# Reading a minibinder interface on a response regulator receiver domain

The surface this binder covers combines a largely hydrophobic helix face, a cluster of aspartates and the loops beside them. It belongs to a response regulator receiver domain-containing protein from Flavobacteriaceae.

Target: MKKLKNILLVDDDIATNFINKKIINDSHCAEHVDAVTSGKAALDYLVSKTENLDQPELIFLDINMPAMNGWEFLEEYKKLKDSQKAKIIIVMLTTSLNPDDYDKAKEIPEIDDFKNKPLNNQAIEDIMTKYFPES

Starting binder, 78 residues: GREELMQAFEDLWNALFNGIGDPAEQAQRLQRELRKVAPEEAVQGIFDLFERAKKADPEDRPFYRAAIRRYLLRRADQ

The predicted pose of the binder on its target:
Amino acid sequence: MKKLKNILLVDDDIATNFINKKIINDSHCAEHVDAVTSGKAALDYLVSKTENLDQPELIFLDINMPAMNGWEFLEEYKKLKDSQKAKIIIVMLTTSLNPDDYDKAKEIPEIDDFKNKPLNNQAIEDIMTKYFPES
Amino acid sequence: GREELMQAFEDLWNALFNGIGDPAEQAQRLQRELRKVAPEEAVQGIFDLFERAKKADPEDRPFYRAAIRRYLLRRADQ
Repeated sequence: MKKLKNILLVDDDIATNFINKKIINDSHCAEHVDAVTSGKAALDYLVSKTENLDQPELIFLDINMPAMNGWEFLEEYKKLKDSQKAKIIIVMLTTSLNPDDYDKAKEIPEIDDFKNKPLNNQAIEDIMTKYFPES
Repeated sequence: GREELMQAFEDLWNALFNGIGDPAEQAQRLQRELRKVAPEEAVQGIFDLFERAKKADPEDRPFYRAAIRRYLLRRADQ
């Protein structure tokens, strides 16, 4: 299984970020896992990484956040330079069973995948196999 | 509804970590209530978190409790 340099968790719930870090670290799929608690903080994180290779390779993005929800984050994310976004896989996390959200996500090219909360080992393995296969 | 789901959560947590009640009985109760509002994969994910909480250092258990509780509230409010 490929080992990513950095995964970014974006969720306003500190407890969820803590648990997801544990799950990701136990899978040994990343050297570093960073977490932020808002869409704004996620944008600041990405902007602080100029065009260099320190951008996360994978973002787990919660849809339902206060102030800047996941959809609003994606609108601002689209405005970043291509060099700031290149090769970032974005997986949205949701508790929603709403088909309209799935249909909406399919129309947004920046979203690569969609997973239910809570995150688990199988979901991580599926994502790694699908988007980060070994050569 | 919401009240039944959250009471089932509290009862299972107490049975597992405070010795109050029967864990197997409370797990079945939570499973029934959760299936009303969540797909089977999500139901399994919640119980996997309980298993992680059982194996976790005691100082980390409040994070598991808070995350599970928040997830259940969001499901109840769907």

Nothing here is measured in a laboratory: every structure and every effect on binding is computed. The binder meets the target mainly through its helices 3 and 4. Each candidate is compared with its parent, the best design so far. Swaps always name binder residues, and the residues they touch are the target's.

## 1. R52N and A67T

Binder R52, on helix 3, packs against I23, forms a salt bridge with D26 and hydrogen-bonds to N121. A67, on helix 4, rests on A15. What happens if the first shortens and the second branches?

Result: The candidate is far less likely to bind, by the model, and has no reliable pose. Lost reach at 52 or crowding at 67 could be responsible.

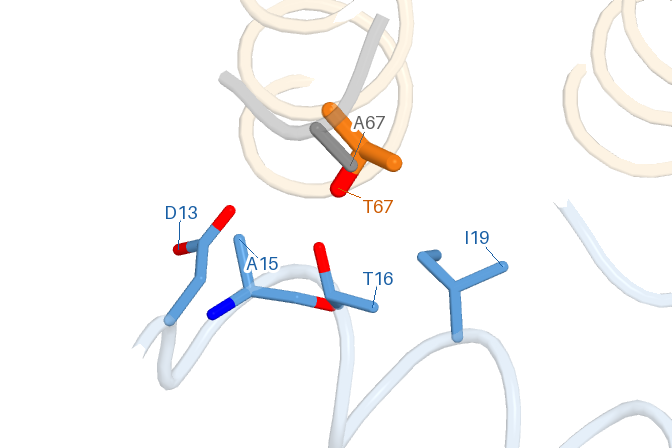
A67T with target D13, A15, T16 and I19; close-ups show the old side chain in gray, the new in orange and the target's residues in blue. Throughout, dashed lines are the polar contacts of just the one model drawn; the text follows the consensus of the predictions, so the two can differ.

## 2. R52M

Methionine is long and flexible, but uncharged. Can it replace R52 against I23, D26 and N121?

Result: The swap is expected to hurt. M52 keeps the packing on I23 but loses the salt bridge and hydrogen bond, which probably accounts for the cost.

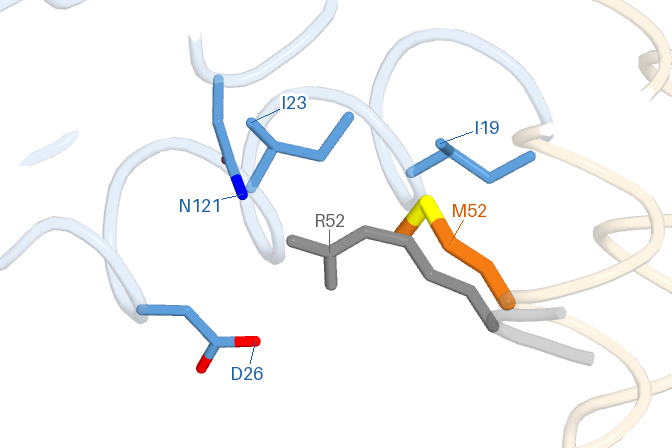
R52M with target I19, I23, D26 and N121.

## 3. P39T and R52L

Binder P39 lies in a loop against L97, while R52 reaches I23, D26 and N121. How do threonine and leucine fare there?

Result: Predicted binding is much weaker, and the binder's placement becomes uncertain. Leucine cannot supply arginine's polar contacts, and losing proline may loosen the loop; their shares are unknown.

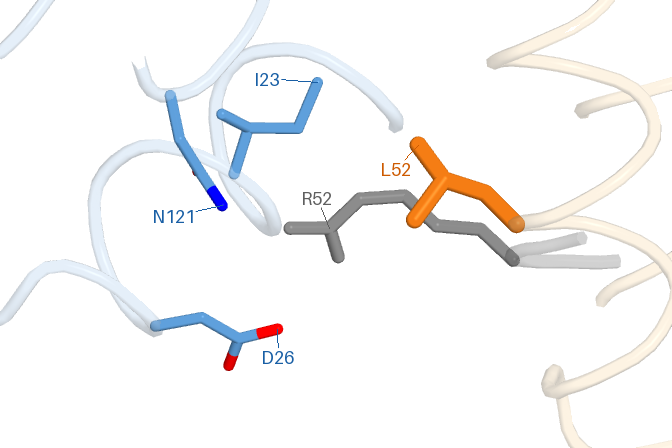
R52L with target I23, D26 and N121.

## 4. A67K

Binder A67 sits against A15, not far from acidic D13. Does a long, positive side chain suit this spot?

Result: By the model, binding becomes far less likely, with no dependable pose. The likely reason is too little room where the two helices meet.

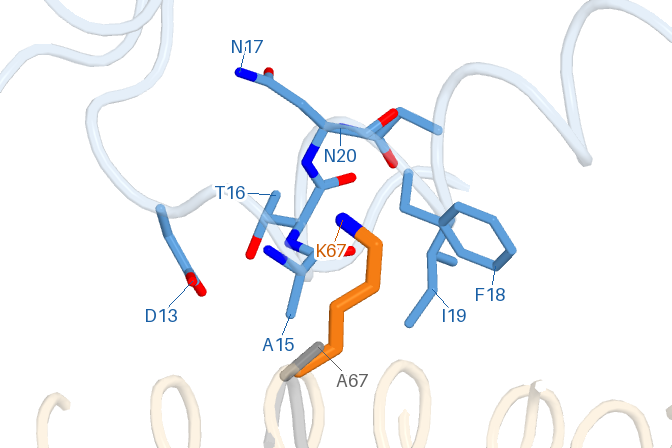
A67K laid onto the parent's pose, with target D13, A15, T16, N17, F18, I19 and N20.

## 5. Y64L

Binder Y64, on helix 4, packs against I19. Will a smaller hydrophobic residue serve?

Result: This swap is expected to hurt badly, and no convincing complex emerges. The ring's reach and broad face probably matter beyond simple hydrophobicity.

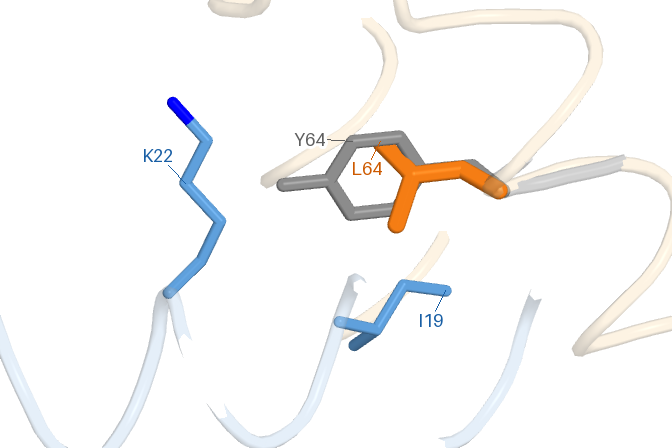
Y64L laid onto the parent's pose, with target I19 and K22.

## 6. Y71Q

Binder Y71, also on helix 4, touches T95, K117 and P118 and hydrogen-bonds to the backbone of K117. What does trading its ring for an amide do?

Result: The candidate is predicted to bind more tightly and becomes the parent. Q71 packs only on K117, but binder P39 and R75 now reach N116, and R74 packs on N64. A slimmer side chain may let its neighbors settle closer.

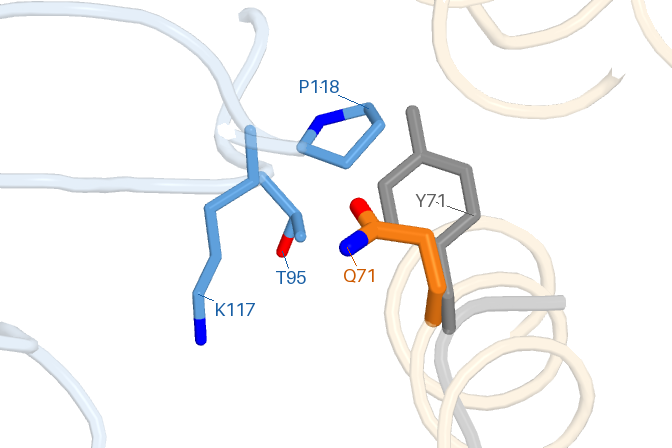
Y71Q with target T95, K117 and P118.

## 7. P39G and L49Q

Binder P39 now touches L97 and N116, and L49, on helix 3, packs against P118. What follows from a more flexible loop and a more polar helix face?

Result: The model makes binding far less likely and cannot place the binder with confidence. Both swaps remove nonpolar surface, so either could be the cause.

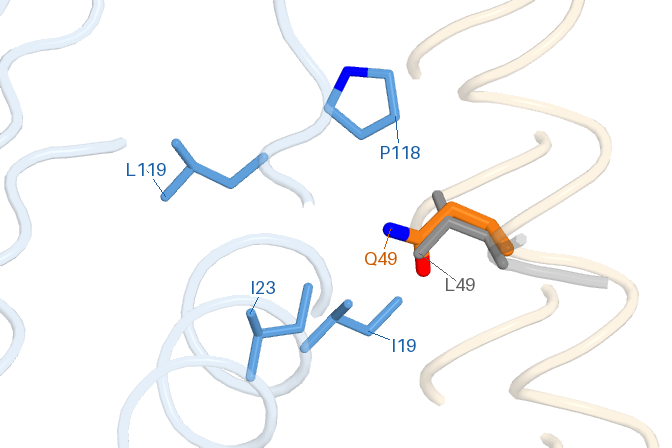
L49Q with target I19, I23, P118 and L119.

## 8. A66Y

Binder A66, on helix 4, only grazes D13 and A15. Can tyrosine turn that into fuller contact?

Result: Much weaker binding is predicted, without a trustworthy pose. The ring may simply not fit, since light contact need not mean spare room.

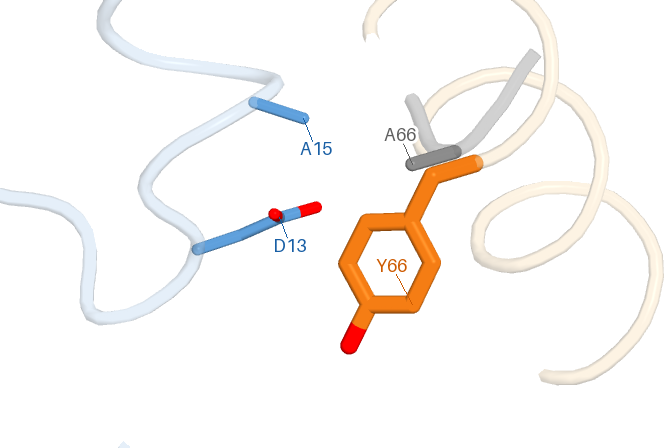
A66Y with target D13 and A15.

## 9. R52M and R74E

Binder R52 still meets I23, D26 and N121. R74, on helix 4, forms salt bridges with D12 and D62, hydrogen-bonds to the N64 backbone and packs on N64 and T95, but lies near positive K117. What if one charge disappears and the other reverses?

Result: Together the swaps are expected to help, and both carry forward. M52 packs on I23, and E74 packs on and hydrogen-bonds to T95, although it sits near negative D62. Binder R70 takes over the N64 backbone bond, while D60 loses its salt bridge to K22. Since R52M alone is unfavorable in an earlier parent, relieving repulsion with K117 is a plausible explanation, though R74E is not tested alone.

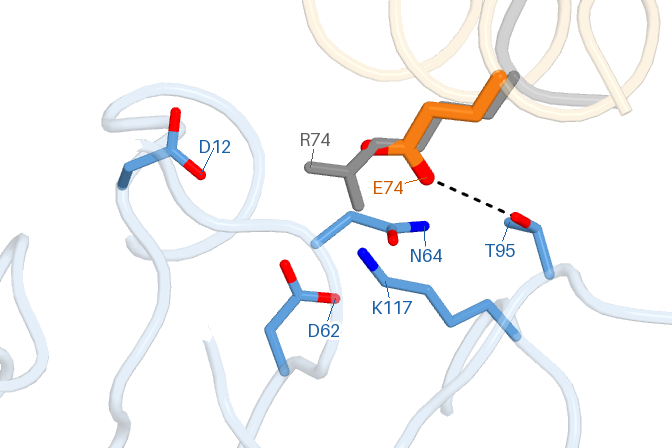
R74E with target D12, D62, N64, T95 and K117.

## 10. R75Q

Binder R75, on helix 4, packs on T95 and hydrogen-bonds to N116 and the backbones of T95 and K117. Can glutamine do that job?

Result: The candidate is less likely to bind, by the model. Q75 merely brushes T95 and K117. Binder E41 gains a bond to N116, but P39, Q71 and E74 lose contacts. Arginine's length and multiple hydrogen-bond donors seem to hold this region together.

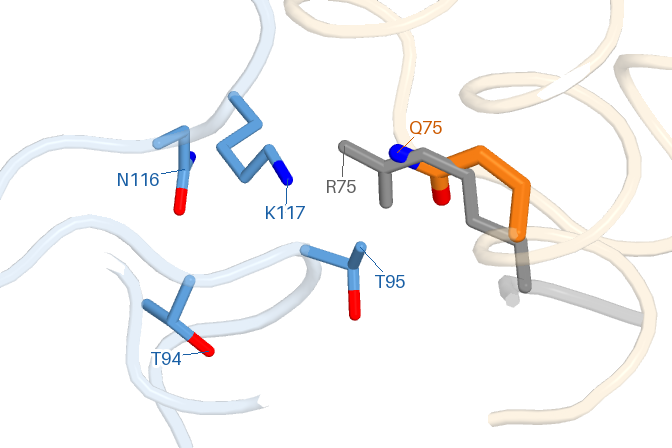
R75Q with target T94, T95, N116 and K117.

## 11. G45I and Q78H

Binder G45, on helix 3, scarcely meets P118, and the terminal Q78 hydrogen-bonds to the backbones of T95 and L97. How do bulkier residues fare?

Result: The pair is predicted to bind far more weakly. I45 packs on N116 and P118, but H78 finds no stable contact, and binder I46 and Q71 lose packing. Despite new contacts with I19 elsewhere, isoleucine may displace its neighbors, or the lost terminal bonds may dominate.

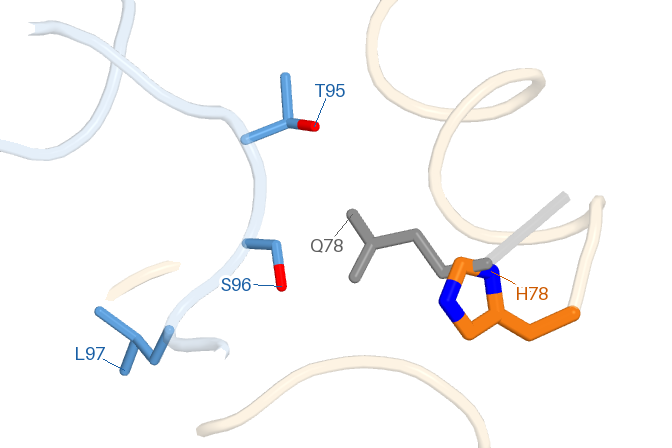
Q78H with target T95, S96 and L97.

## 12. A67G and R75L

Binder A67 rests on A15, and R75 bonds to T95, N116 and K117. What happens with glycine at the first site and leucine at the second?

Result: These swaps are expected to hurt. G67 lightly touches D13, A15 and I19. L75 packs on T95 without hydrogen bonds, and binder P39, I46 and E74 lose contacts. The resemblance to R75Q suggests position 75 is responsible, without proving it.

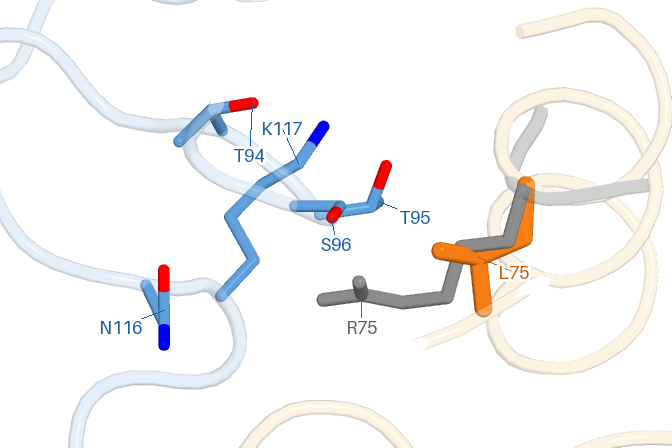
R75L with target T94, T95, S96, N116 and K117.

## 13. E74R and R75L

Binder E74 bonds to T95 near D62, beside R75 and its bonds to T95, N116 and K117. Can arginine sit at 74 instead, with leucine at 75?

Result: By the model, the candidate is much less likely to bind. R74 regains its salt bridges to D12 and D62, but again lies near K117 and apparently displaces binder R70 from N64. L75 hardly reaches T95 and S96. The salt bridges seem unable to offset these losses.

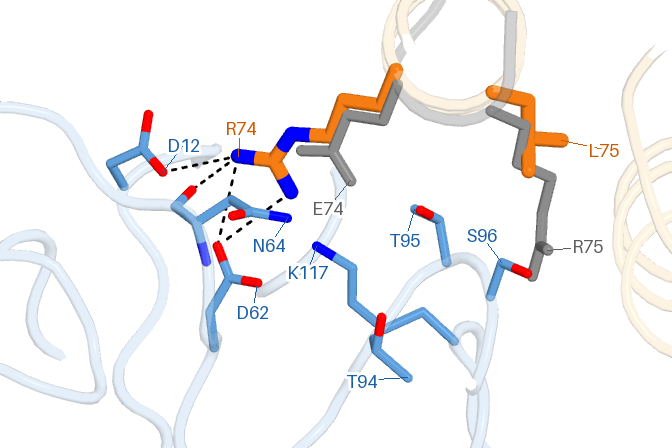
E74R and R75L with target D12, D62, N64, T94, T95, S96 and K117.

## 14. A66Y and Q71R

Binder A66 skims D13 and A15, while Q71 now packs on T95, K117 and P118. What does enlarging both do?

Result: Predicted binding falls sharply, and no pose is convincing. A66Y does this alone in an earlier parent, so little can be concluded about R71, though it could repel K117.

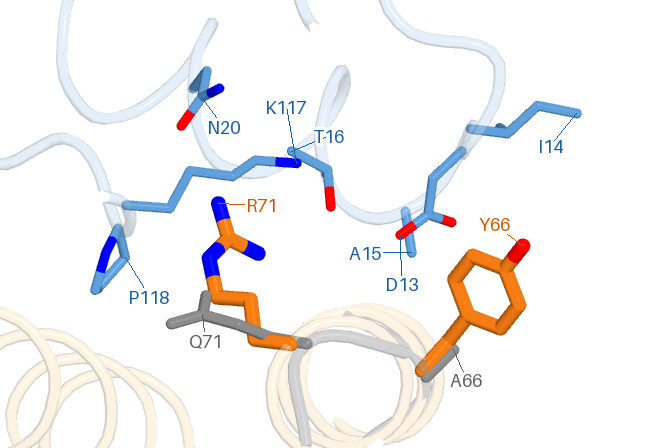
Q71R and A66Y laid onto the parent's pose, with target D13, I14, A15, T16, N20, K117 and P118.

## 15. F63Y and R70L

On helix 4, binder F63 packs against A15 and F18. R70 forms a salt bridge with D12, packs on D13 and bonds to the N64 backbone. How does adding a hydroxyl while removing a charge play out?

Result: Weaker binding is predicted. Y63 keeps the same partners, whereas L70 retains only D13, and binder Q71 loses packing. The missing polar contacts at 70 are the likelier cause.

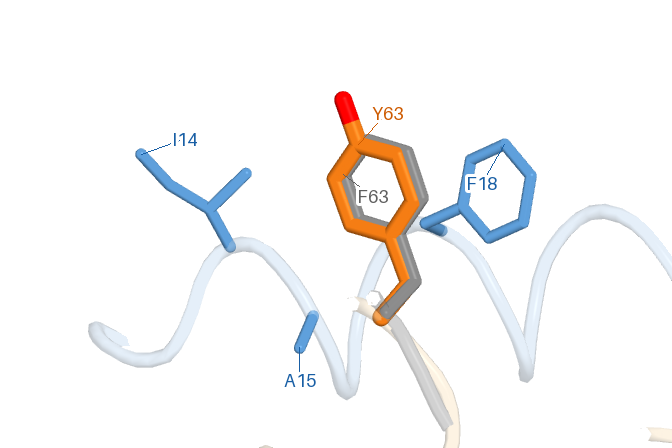
F63Y with target I14, A15 and F18.

## 16. R70Q

Binder R70 engages D12, D13 and N64. Is a polar but neutral side chain enough?

Result: The swap is expected to hurt. Like leucine, Q70 keeps only the packing on D13, suggesting that this acidic patch favors arginine's charge and reach.

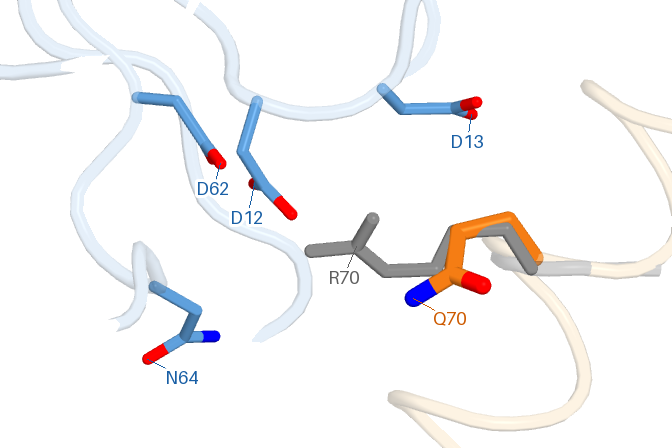
R70Q with target D12, D13, D62 and N64.

## 17. A42Q

Binder A42, on helix 3, lies just within reach of N116, K117 and P118. What does a longer polar side chain bring?

Result: The model rates this candidate less likely to bind. Q42 packs on and bonds to N116, but binder R75 loses its own bond there and I46 leaves P118. The new contact appears to compete with existing ones.

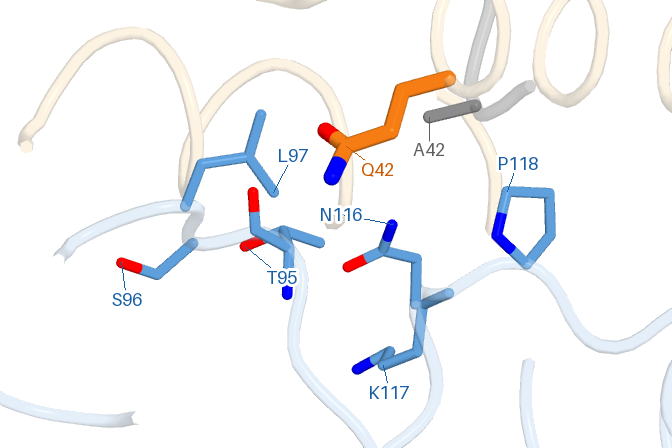
A42Q with target T95, S96, L97, N116, K117 and P118.

## 18. L49H and A67G

Binder L49 packs on P118, and A67 on A15. What follows from a polar ring at one and no side chain at the other?

Result: The candidate is predicted to bind more tightly, and both swaps are kept. H49 packs on I19 and P118 and hydrogen-bonds to the L119 backbone, while G67 skims D13, A15, T16 and I19. Binder D48 gains N120 and M52 gains I19, although Q71 and R75 each lose a contact with T95. Histidine may link the target's helix and loop while glycine allows a closer approach, but neither is tested alone.

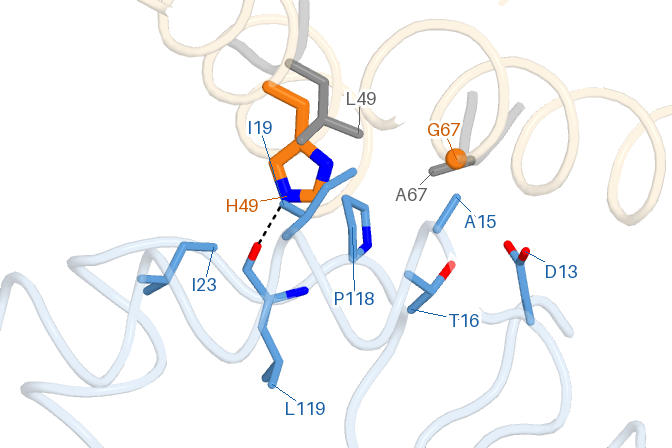
L49H and A67G with target D13, A15, T16, I19, I23, P118 and L119.

## What this target wants from a binder

The best design carries L49H, R52M, A67G, Y71Q and R74E. By the model, it is far more likely to bind than the starting binder, and its interface is confidently placed.

Final binder: GREELMQAFEDLWNALFNGIGDPAEQAQRLQRELRKVAPEEAVQGIFDHFEMAKKADPEDRPFYRAGIRRQLLERADQ

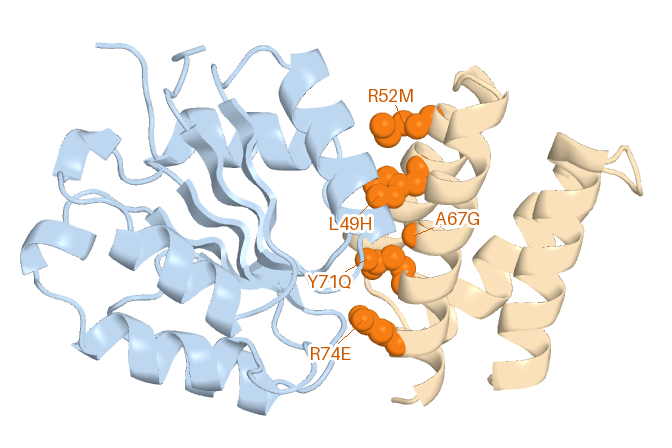
The final complex, with the target in pale blue, the binder in pale orange and side chains that differ from the start as orange spheres.

Against the target's helix face, from A15 to I23, the predictions favor aromatic binder residues at 63 and 64 and small ones at 66 and 67. M52 covers I19, K22 and I23, though it is favored only in combination with other swaps.

Along the target loop from N116 to N120, they favor keeping binder P39 and I46 for packing, with D48 and H49 adding hydrogen bonds. Position 71 does better with glutamine than tyrosine.

Charge preferences are local. The predictions favor binder R70 beside target D12, and R75 for bonding to N116 and the K117 backbone. Between them, E74 ends in a salt bridge with K117 despite nearby D62, while Q78 holds the backbone at T95 and L97.

The predictions argue against bulk at 66 or 67, leucine at 64, and replacing the arginines at 70 or 75. They also suggest caution in enlarging 42 or 45, where a new contact comes with the loss of established ones.